The target is an RNA-binding protein from the Bacteroidota/Chlorobiota group.

Target sequence: MSASHKPQPIGNVLGALFQDRGYRQKIDESRAVDAWPRVAVAGAVRATESAWMREGVLTVKLRSSAWRHTLHLQREQWRQKINEHLGREVVREIVFR

Starting binder sequence: SKKELRKIEKELIKAFKKGDKKKVIKVLKDAAKKGKEMFFRALGAAYEFVLDNADAPDGPRIVKLAIEVFKYIIENVLKQ

This is the structural model for those sequences.
């Protein structure tokens, strides 16, 4: 059974190094923000003004209303794609503004 | 800034591939001097590189180096 970017033994080892100090969350949040330009299509990336994590919510601010609408329609799929990349459920909700 | 993070990523990747533990640590410490946000983004980039390369031919060496570096960072930079 193999799954790219799903939880893996090495990811568990690396994550455990940071878990006891509360740093795992901050690392995962930073990874989530940086995952957006890695998983999104080029046009959406170019339209992105900024992105940030707060309380499990990844907010992606876009300079294009057309991209905002298009991405919103598929927001659950984008959330799942980011979390699959991270190998963990880090993003609870994604918001396109 | 995205340009700063890309530079840090490139330096981390180069140092990891060379097995240069001191350089990896230096890049991460320099990122820490720029602030908490840049530091955690740099750590995240290093983390991602190790995951992406764990199954490569030099993966075992990269993973071993990463564990040594991350333990050092936890004990000497994060444990403040």
């Amino acid at each position: 059974m193999s799954a790219s970017h799903k939880p893996q033994p090495i990811g568990n080892v690396l994550g455990a190094l940071f878990q006891d100090r509360g740093y795992r969350q901050k690392i995962d949040e930073s990874r989530a923000v940086d995952a957006w330009p890695r998983v999104a299509v080029a046009g959406a990336v170019r339209a992105t003004e900024s992105a940030w994590m707060r309380e499990g919510v990844l907010t992606v601010k876009l300079r294009s209303s057309a991209w905002r609408h298009t991405l919103h329609l598929q927001r659950e799929q984008w959330r799942q794609k980011i979390n699959e990349h991270l190998g963990r459920e880090v993003v609870r909700e994604i918001v396109f503004r | 800034s995205k340009k700063e993070l890309r530079k840090i990523e490139k330096e981390l990747i180069k140092a990891f591939k060379k097995g240069d533990k001191k350089k990896v640590i230096k890049v991460l410490k320099d990122a820490a001097k720029k602030g908490k946000e840049m530091f955690f983004r740099a750590l995240g980039a290093a983390y991602e590189f190790v995951l992406d390369n764990a199954d490569a031919p030099d993966g075992p060496r990269i993973v071993k180096l990463a564990i040594e570096v991350f333990k050092y960072i936890i004990e000497n930079v994060l444990k403040q």

All structures and outcomes here are a model's predictions, plausible but untested by experiment.

Problem: In step 1, how does the binder fare with the mutations Y47W and E48Y in its third helix?

Solution: The pair is predicted to be severely damaging. In the parent sequence, Y47 hydrogen-bonds to the target backbone at G11 and G15, and E48 forms a salt bridge with target R31. The variant cannot be placed reliably on the target. Two bulkier rings may crowd this site, and the charge that complemented R31 is gone.

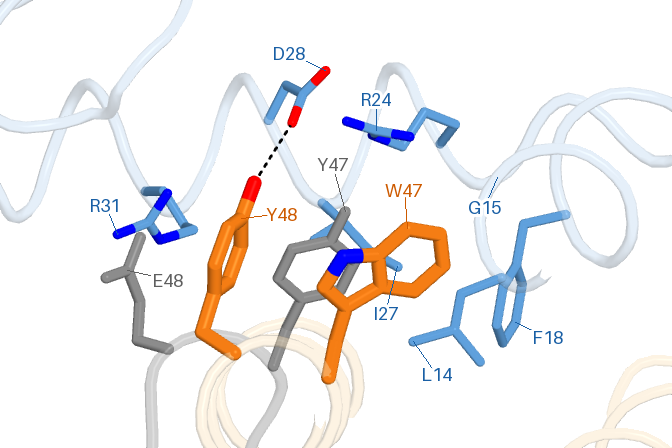
Y47W and E48Y, with old side chains in gray, new ones in orange and target residues, including L14, I27 and R31, in blue. Only one of the repeated predictions is pictured each time, with dashes for its possible hydrogen bonds; the text follows the consensus of the predictions, so the two can differ.

Problem: Step 2 tries Y47F and E48D. What follows from trimming both side chains?

Solution: Predicted affinity is higher, and this variant becomes the parent sequence. Lacking the hydroxyl, F47 gives up the backbone hydrogen bonds but lies against target G11, L14, G15, I27 and R31. D48 keeps the salt bridge to R31 and loses a hydrogen bond to target H85. A plain ring may suit this largely nonpolar patch, though either mutation could account for the gain.

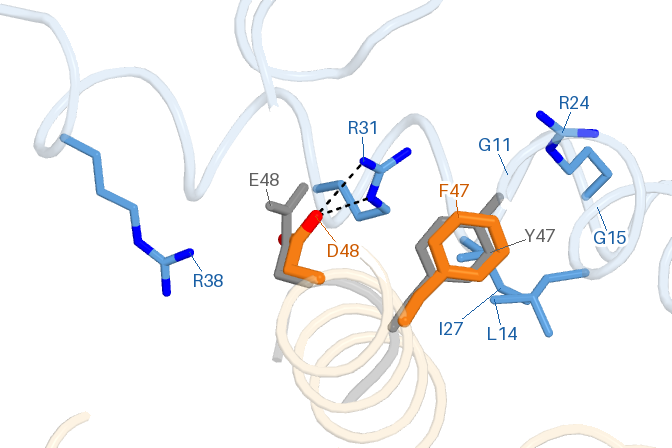
Y47F and E48D beside target G11, L14, G15, I27 and R31.

Problem: What do R41E, L43K and F47Y, all in helix 3, do in step 3?

Solution: They are predicted to destabilize the complex greatly. In the parent sequence, R41 pairs with target D34, L43 rests on target F18 and I27, and F47 covers the adjoining patch. No dependable binding mode emerges for the variant. Likely liabilities are an acid facing D34 and a lysine among nonpolar side chains.

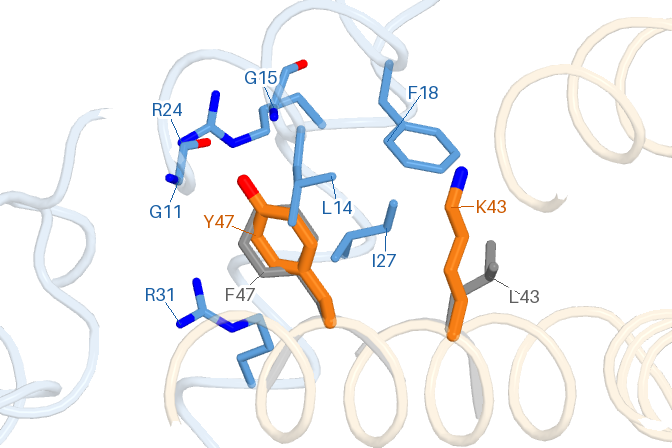
F47Y and L43K near target L14, F18 and I27, with the variant superimposed on the earlier design's pose.

Problem: Step 4 combines F40D and D48E in helix 3. How does it compare with the parent sequence?

Solution: It is far inferior by the score, and its position on the target is uncertain. F40 had covered target Y23, K26 and I27, which a small, charged aspartate would do poorly. Since glutamate at 48 reached target R31 in the starting binder, F40D is the likelier cause.

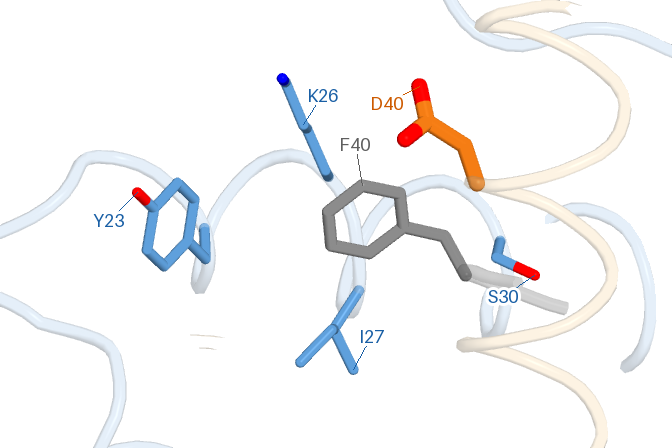
F40D beside target Y23, K26, I27 and S30.

Problem: What is the effect of F40M, L51G and D55P in step 5?

Solution: The set is computed to be highly unfavorable, and the model settles on no clear complex. Methionine replaces the ring that met target Y23, K26 and I27. Glycine removes the side chain touching target I10 and may loosen helix 3, while proline constrains a loop position with no regular target contact. Their effects cannot be separated.

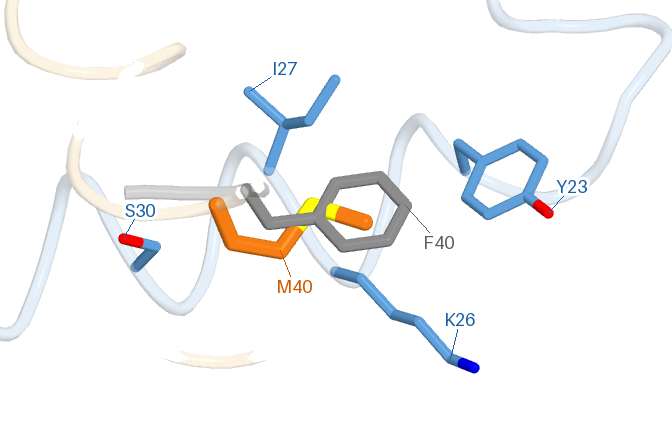
F40M with target Y23, K26, I27 and S30.

Problem: Step 6 introduces L51E in helix 3 and K79R in helix 4. Which way does predicted affinity move?

Solution: Predicted affinity is lower. E51 retains leucine's contact with target I10, adds G11 and forms a salt bridge with target R31. K79 only grazed target D20 and R21, and R79 makes no lasting contact. The new bridge may not repay the cost of drawing a charge out of water beside I10.

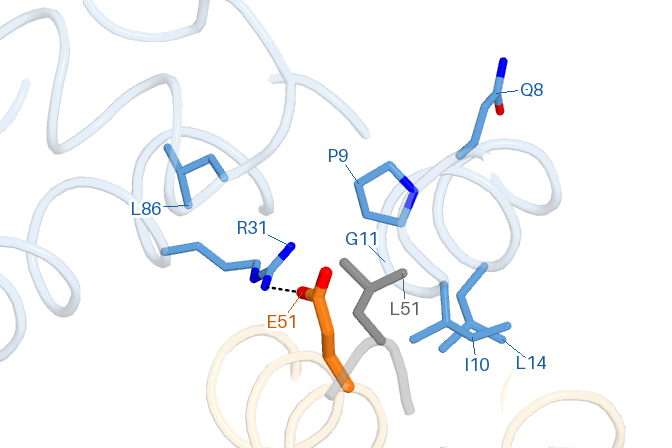
L51E near target I10, G11, L14 and R31.

Problem: Step 7 reverses two charges, with E9K in helix 1 and K79D in helix 4. What is the result?

Solution: The pair is predicted to stabilize the complex, and both mutations enter the parent sequence. D79 forms a salt bridge with target R21 and a hydrogen bond with target Y23, where lysine had offered a like charge. Position 9 trades a salt bridge with target R38 for a glancing contact with target D34. The contacts point toward D79 as the source of the gain, but it is not tested alone.

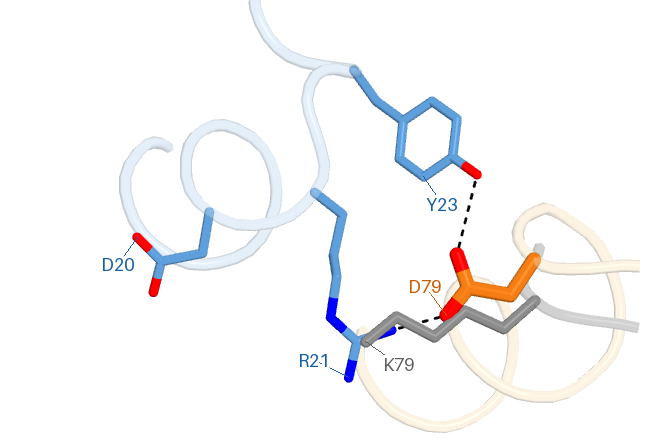
K79D beside target D20, R21 and Y23.

Problem: How does the binder respond in step 8 to D52H in helix 3 and L78P in helix 4?

Solution: The mutations are predicted to be tolerated, with no clear gain, so the parent sequence stays. Position 52 exchanges its salt bridge to target R38 for packing and a backbone hydrogen bond at target H85. P78 loses leucine's hold on target F18 and Y23, while binder F39 and F40 pick up Y23. These shifts may offset each other, and proline is often less disruptive near a chain's end.

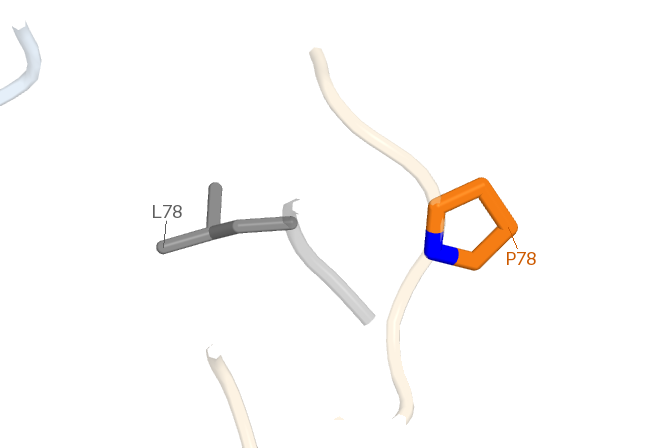
L78P, with the old binder superimposed on the new pose.

Problem: What happens when step 9 brings together F47Y, D52K and D79K?

Solution: The variant is inferior by the score. Y47 regains its hydrogen bonds to the backbone of target G11 and G15, and K52 bonds to target H85. However, the salt bridges to target R38 and R21 both disappear. Lysines are probably a poor match for this arginine-bearing surface.

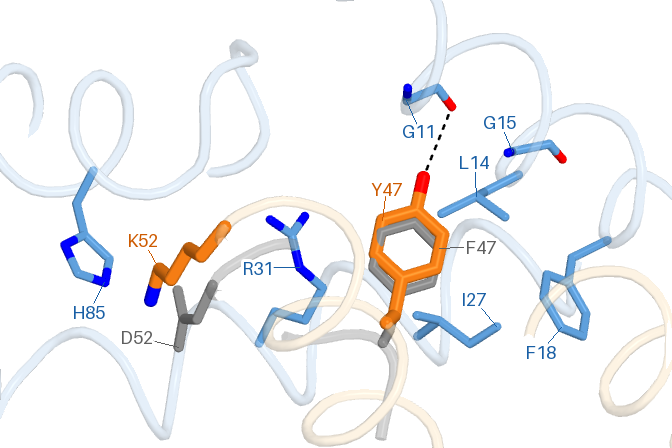
F47Y and D52K with target G11, G15, R31 and H85.

Problem: Step 10 joins D52Q to two helix 4 mutations, V63M and F70W. How do they fare?

Solution: They are predicted to be very damaging. M63 reaches beyond target I10 to V13 and L14, and W70 meets target L14, L17 and F18 as phenylalanine did. Yet Q52 loses the salt bridge to target R38, and binder L43 and F47 both lose touch with F18. The larger side chains may wedge the surfaces apart.

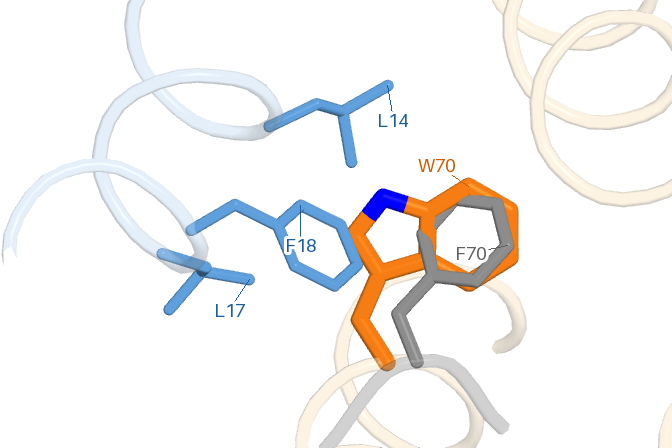
F70W against target L14, L17 and F18.

Problem: What comes of shortening three side chains in step 11, with L5V, F47A and L78A?

Solution: Predicted affinity is much lower, and no reliable arrangement of the two chains is found. L5, in helix 1, only brushed target D34, whereas F47 spanned target L14, G15, F18, I27 and R31, and L78 met target F18 and Y23. Because step 8 tolerated replacing L78, the missing ring at 47 is the main suspect.

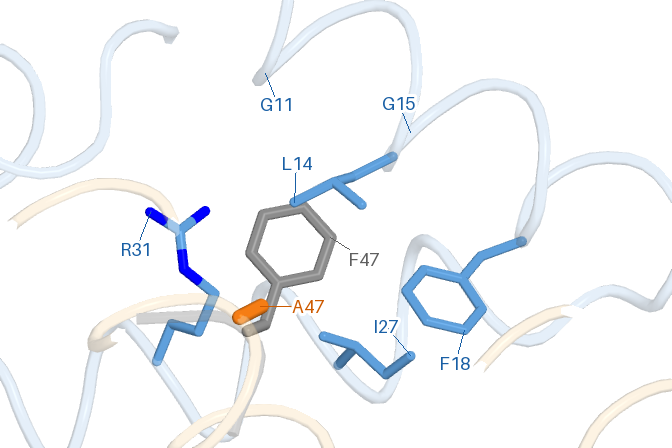
F47A among target L14, G15, F18, I27 and R31.

Problem: Step 12 makes K2S in helix 1 and F40Y in helix 3. What is their effect?

Solution: They are computed to be about neutral and are not carried forward. S2 drops lysine's hydrogen bond to the backbone of target E49. Y40 sits on target K26 and I27 just as F40 does, suggesting that this site accepts a hydroxyl when the ring is preserved.

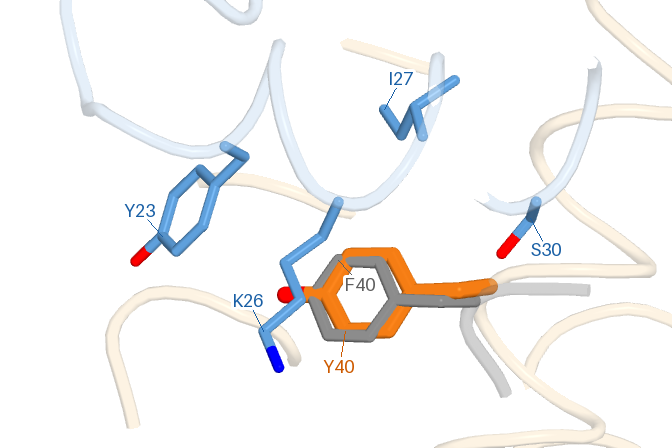
F40Y next to target Y23, K26, I27 and S30.

Problem: In step 13, how do D48T in helix 3 and I74V in helix 4 affect the complex?

Solution: They are predicted to destabilize it. T48 makes a hydrogen bond to target R31 in place of aspartate's salt bridge and packing. I74 reached target L17, F18 and R21, but the shorter valine reaches only F18. Both mutations thin the interface, so either may contribute.

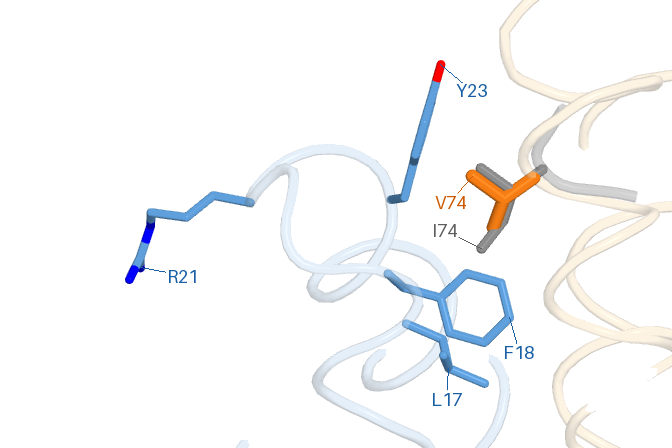
I74V near target L17, F18, R21 and Y23.

Problem: Step 14 places F47Y, D48E and L51E along helix 3. What does the model make of them?

Solution: The combination is computed to be strongly unfavorable. Y47 bonds to the target backbone again but leaves target I27. Position 48 switches its salt bridge from target R31 to R38, while E51 takes over R31 and loses target I10. As in step 6, new polar contacts seem a poor exchange for a leucine at 51.

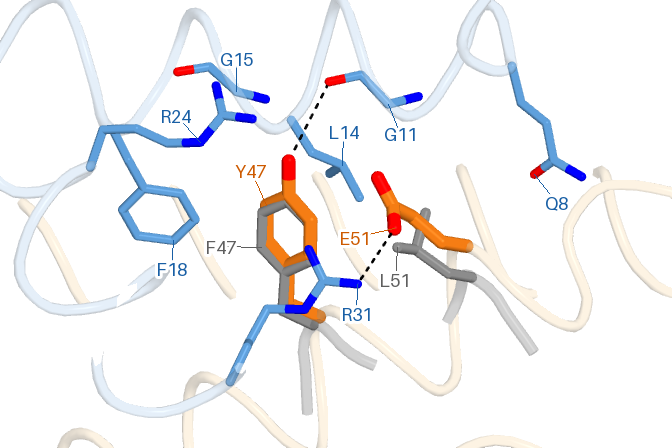
F47Y and L51E beside target G11, L14, G15 and R31.

Problem: Where do K9Y in helix 1 and F70L in helix 4 leave the binder in step 15?

Solution: It is far inferior by the score, with no trustworthy placement on the target. K9 had only a marginal contact with target D34, while F70 lay across target L14, L17 and F18. Taken with step 10, this suggests that position 70 needs phenylalanine's size and shape, although neither step changes it alone.

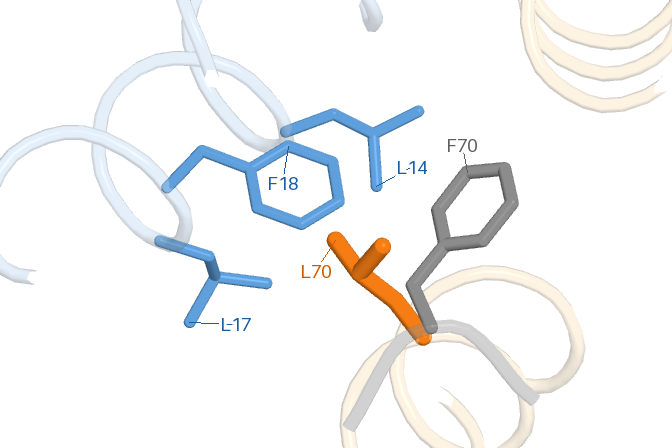
F70L facing target L14, L17 and F18.

Problem: Step 16 combines I13A in helix 1 with F47Y and D48N. What is the outcome?

Solution: Predicted affinity is lower. Position 13 has no consistent target contact before or after. Y47 recovers its backbone hydrogen bonds, and N48 replaces the salt bridge to target R31 with hydrogen bonds to target R31 and D34. Meanwhile, binder R41 loses its bridge to D34, and binder F70 leaves target L17. These mixed changes do not clearly explain the decline.

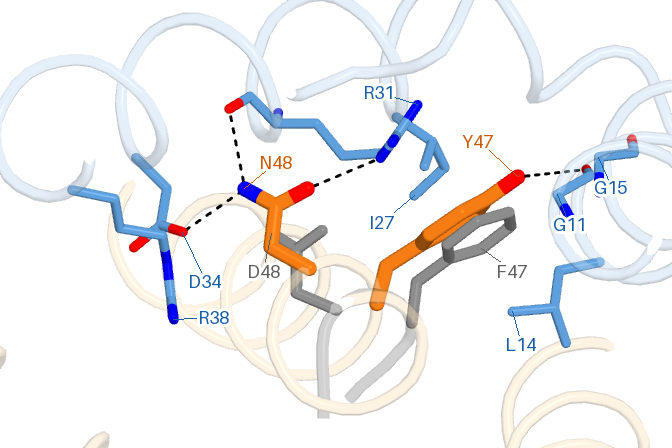
F47Y and D48N with target G11, G15, R31 and D34.

Problem: Step 17 tries I13A and D48N with F39L in helix 3. How does this set fare?

Solution: It is predicted to be advantageous, and all three mutations are kept. Positions 13 and 39 make no regular target contact in either form. N48 again replaces aspartate's salt bridge with hydrogen bonds to target D34 and to the side chain and backbone of target R31, and it also leans on target R38. An amide can both donate and accept hydrogen bonds, which may suit these mixed charges. The R41 and F70 losses of step 16 recur, so the difference probably lies in keeping F47, adding L39, or both.

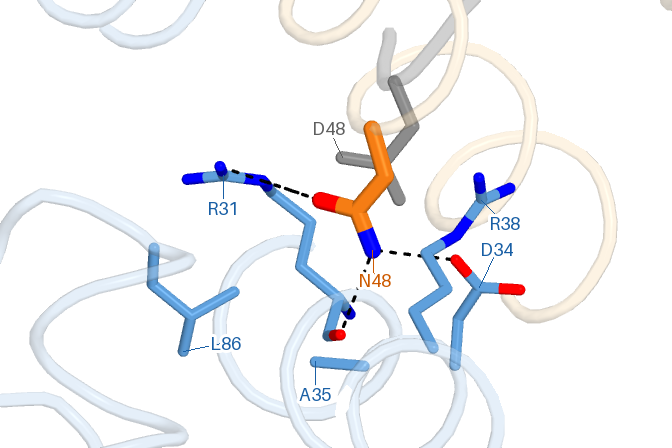
D48N among target R31, D34 and R38.

The step 17 variant is the best overall and is far superior to the start by the score. It carries E9K, I13A, F39L, Y47F, E48N and K79D, and its interface is modelled with confidence.

Final binder sequence: SKKELRKIKKELAKAFKKGDKKKVIKVLKDAAKKGKEMLFRALGAAFNFVLDNADAPDGPRIVKLAIEVFKYIIENVLDQ

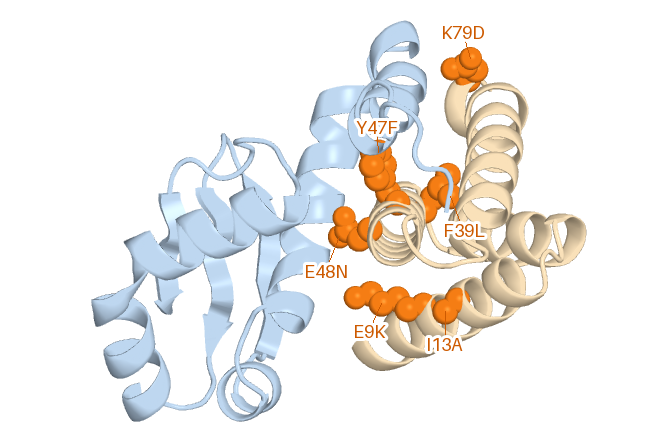
The final complex, with the target in pale blue, the binder in pale orange and side chains that differ from the start as orange spheres.

For this target, the predictions favor a closely fitted nonpolar face on binder helices 3 and 4. It has phenylalanines at 47 and 70 over target L14 and F18, and an aromatic ring at 40 against target K26 and I27. Aliphatic side chains complete it, with L43 and I74 on target F18, and L51 and V63 on target I10.

Around that face, the favored designs match the target's charged groups, with aspartate at 79 for target R21 and asparagine or aspartate at 48 for target R31. Aspartate at 52 pairs with target R38, though histidine appears acceptable there.

The predictions argue against charges at 40, 43 or 51, lysines facing the target's arginines, resizing the side chain at 70 and shortening the one at 74. At 47, every variant that replaces phenylalanine fares worse, even when tyrosine adds hydrogen bonds. All these preferences are inferred from mutations made in groups, so they are firmest where several steps agree.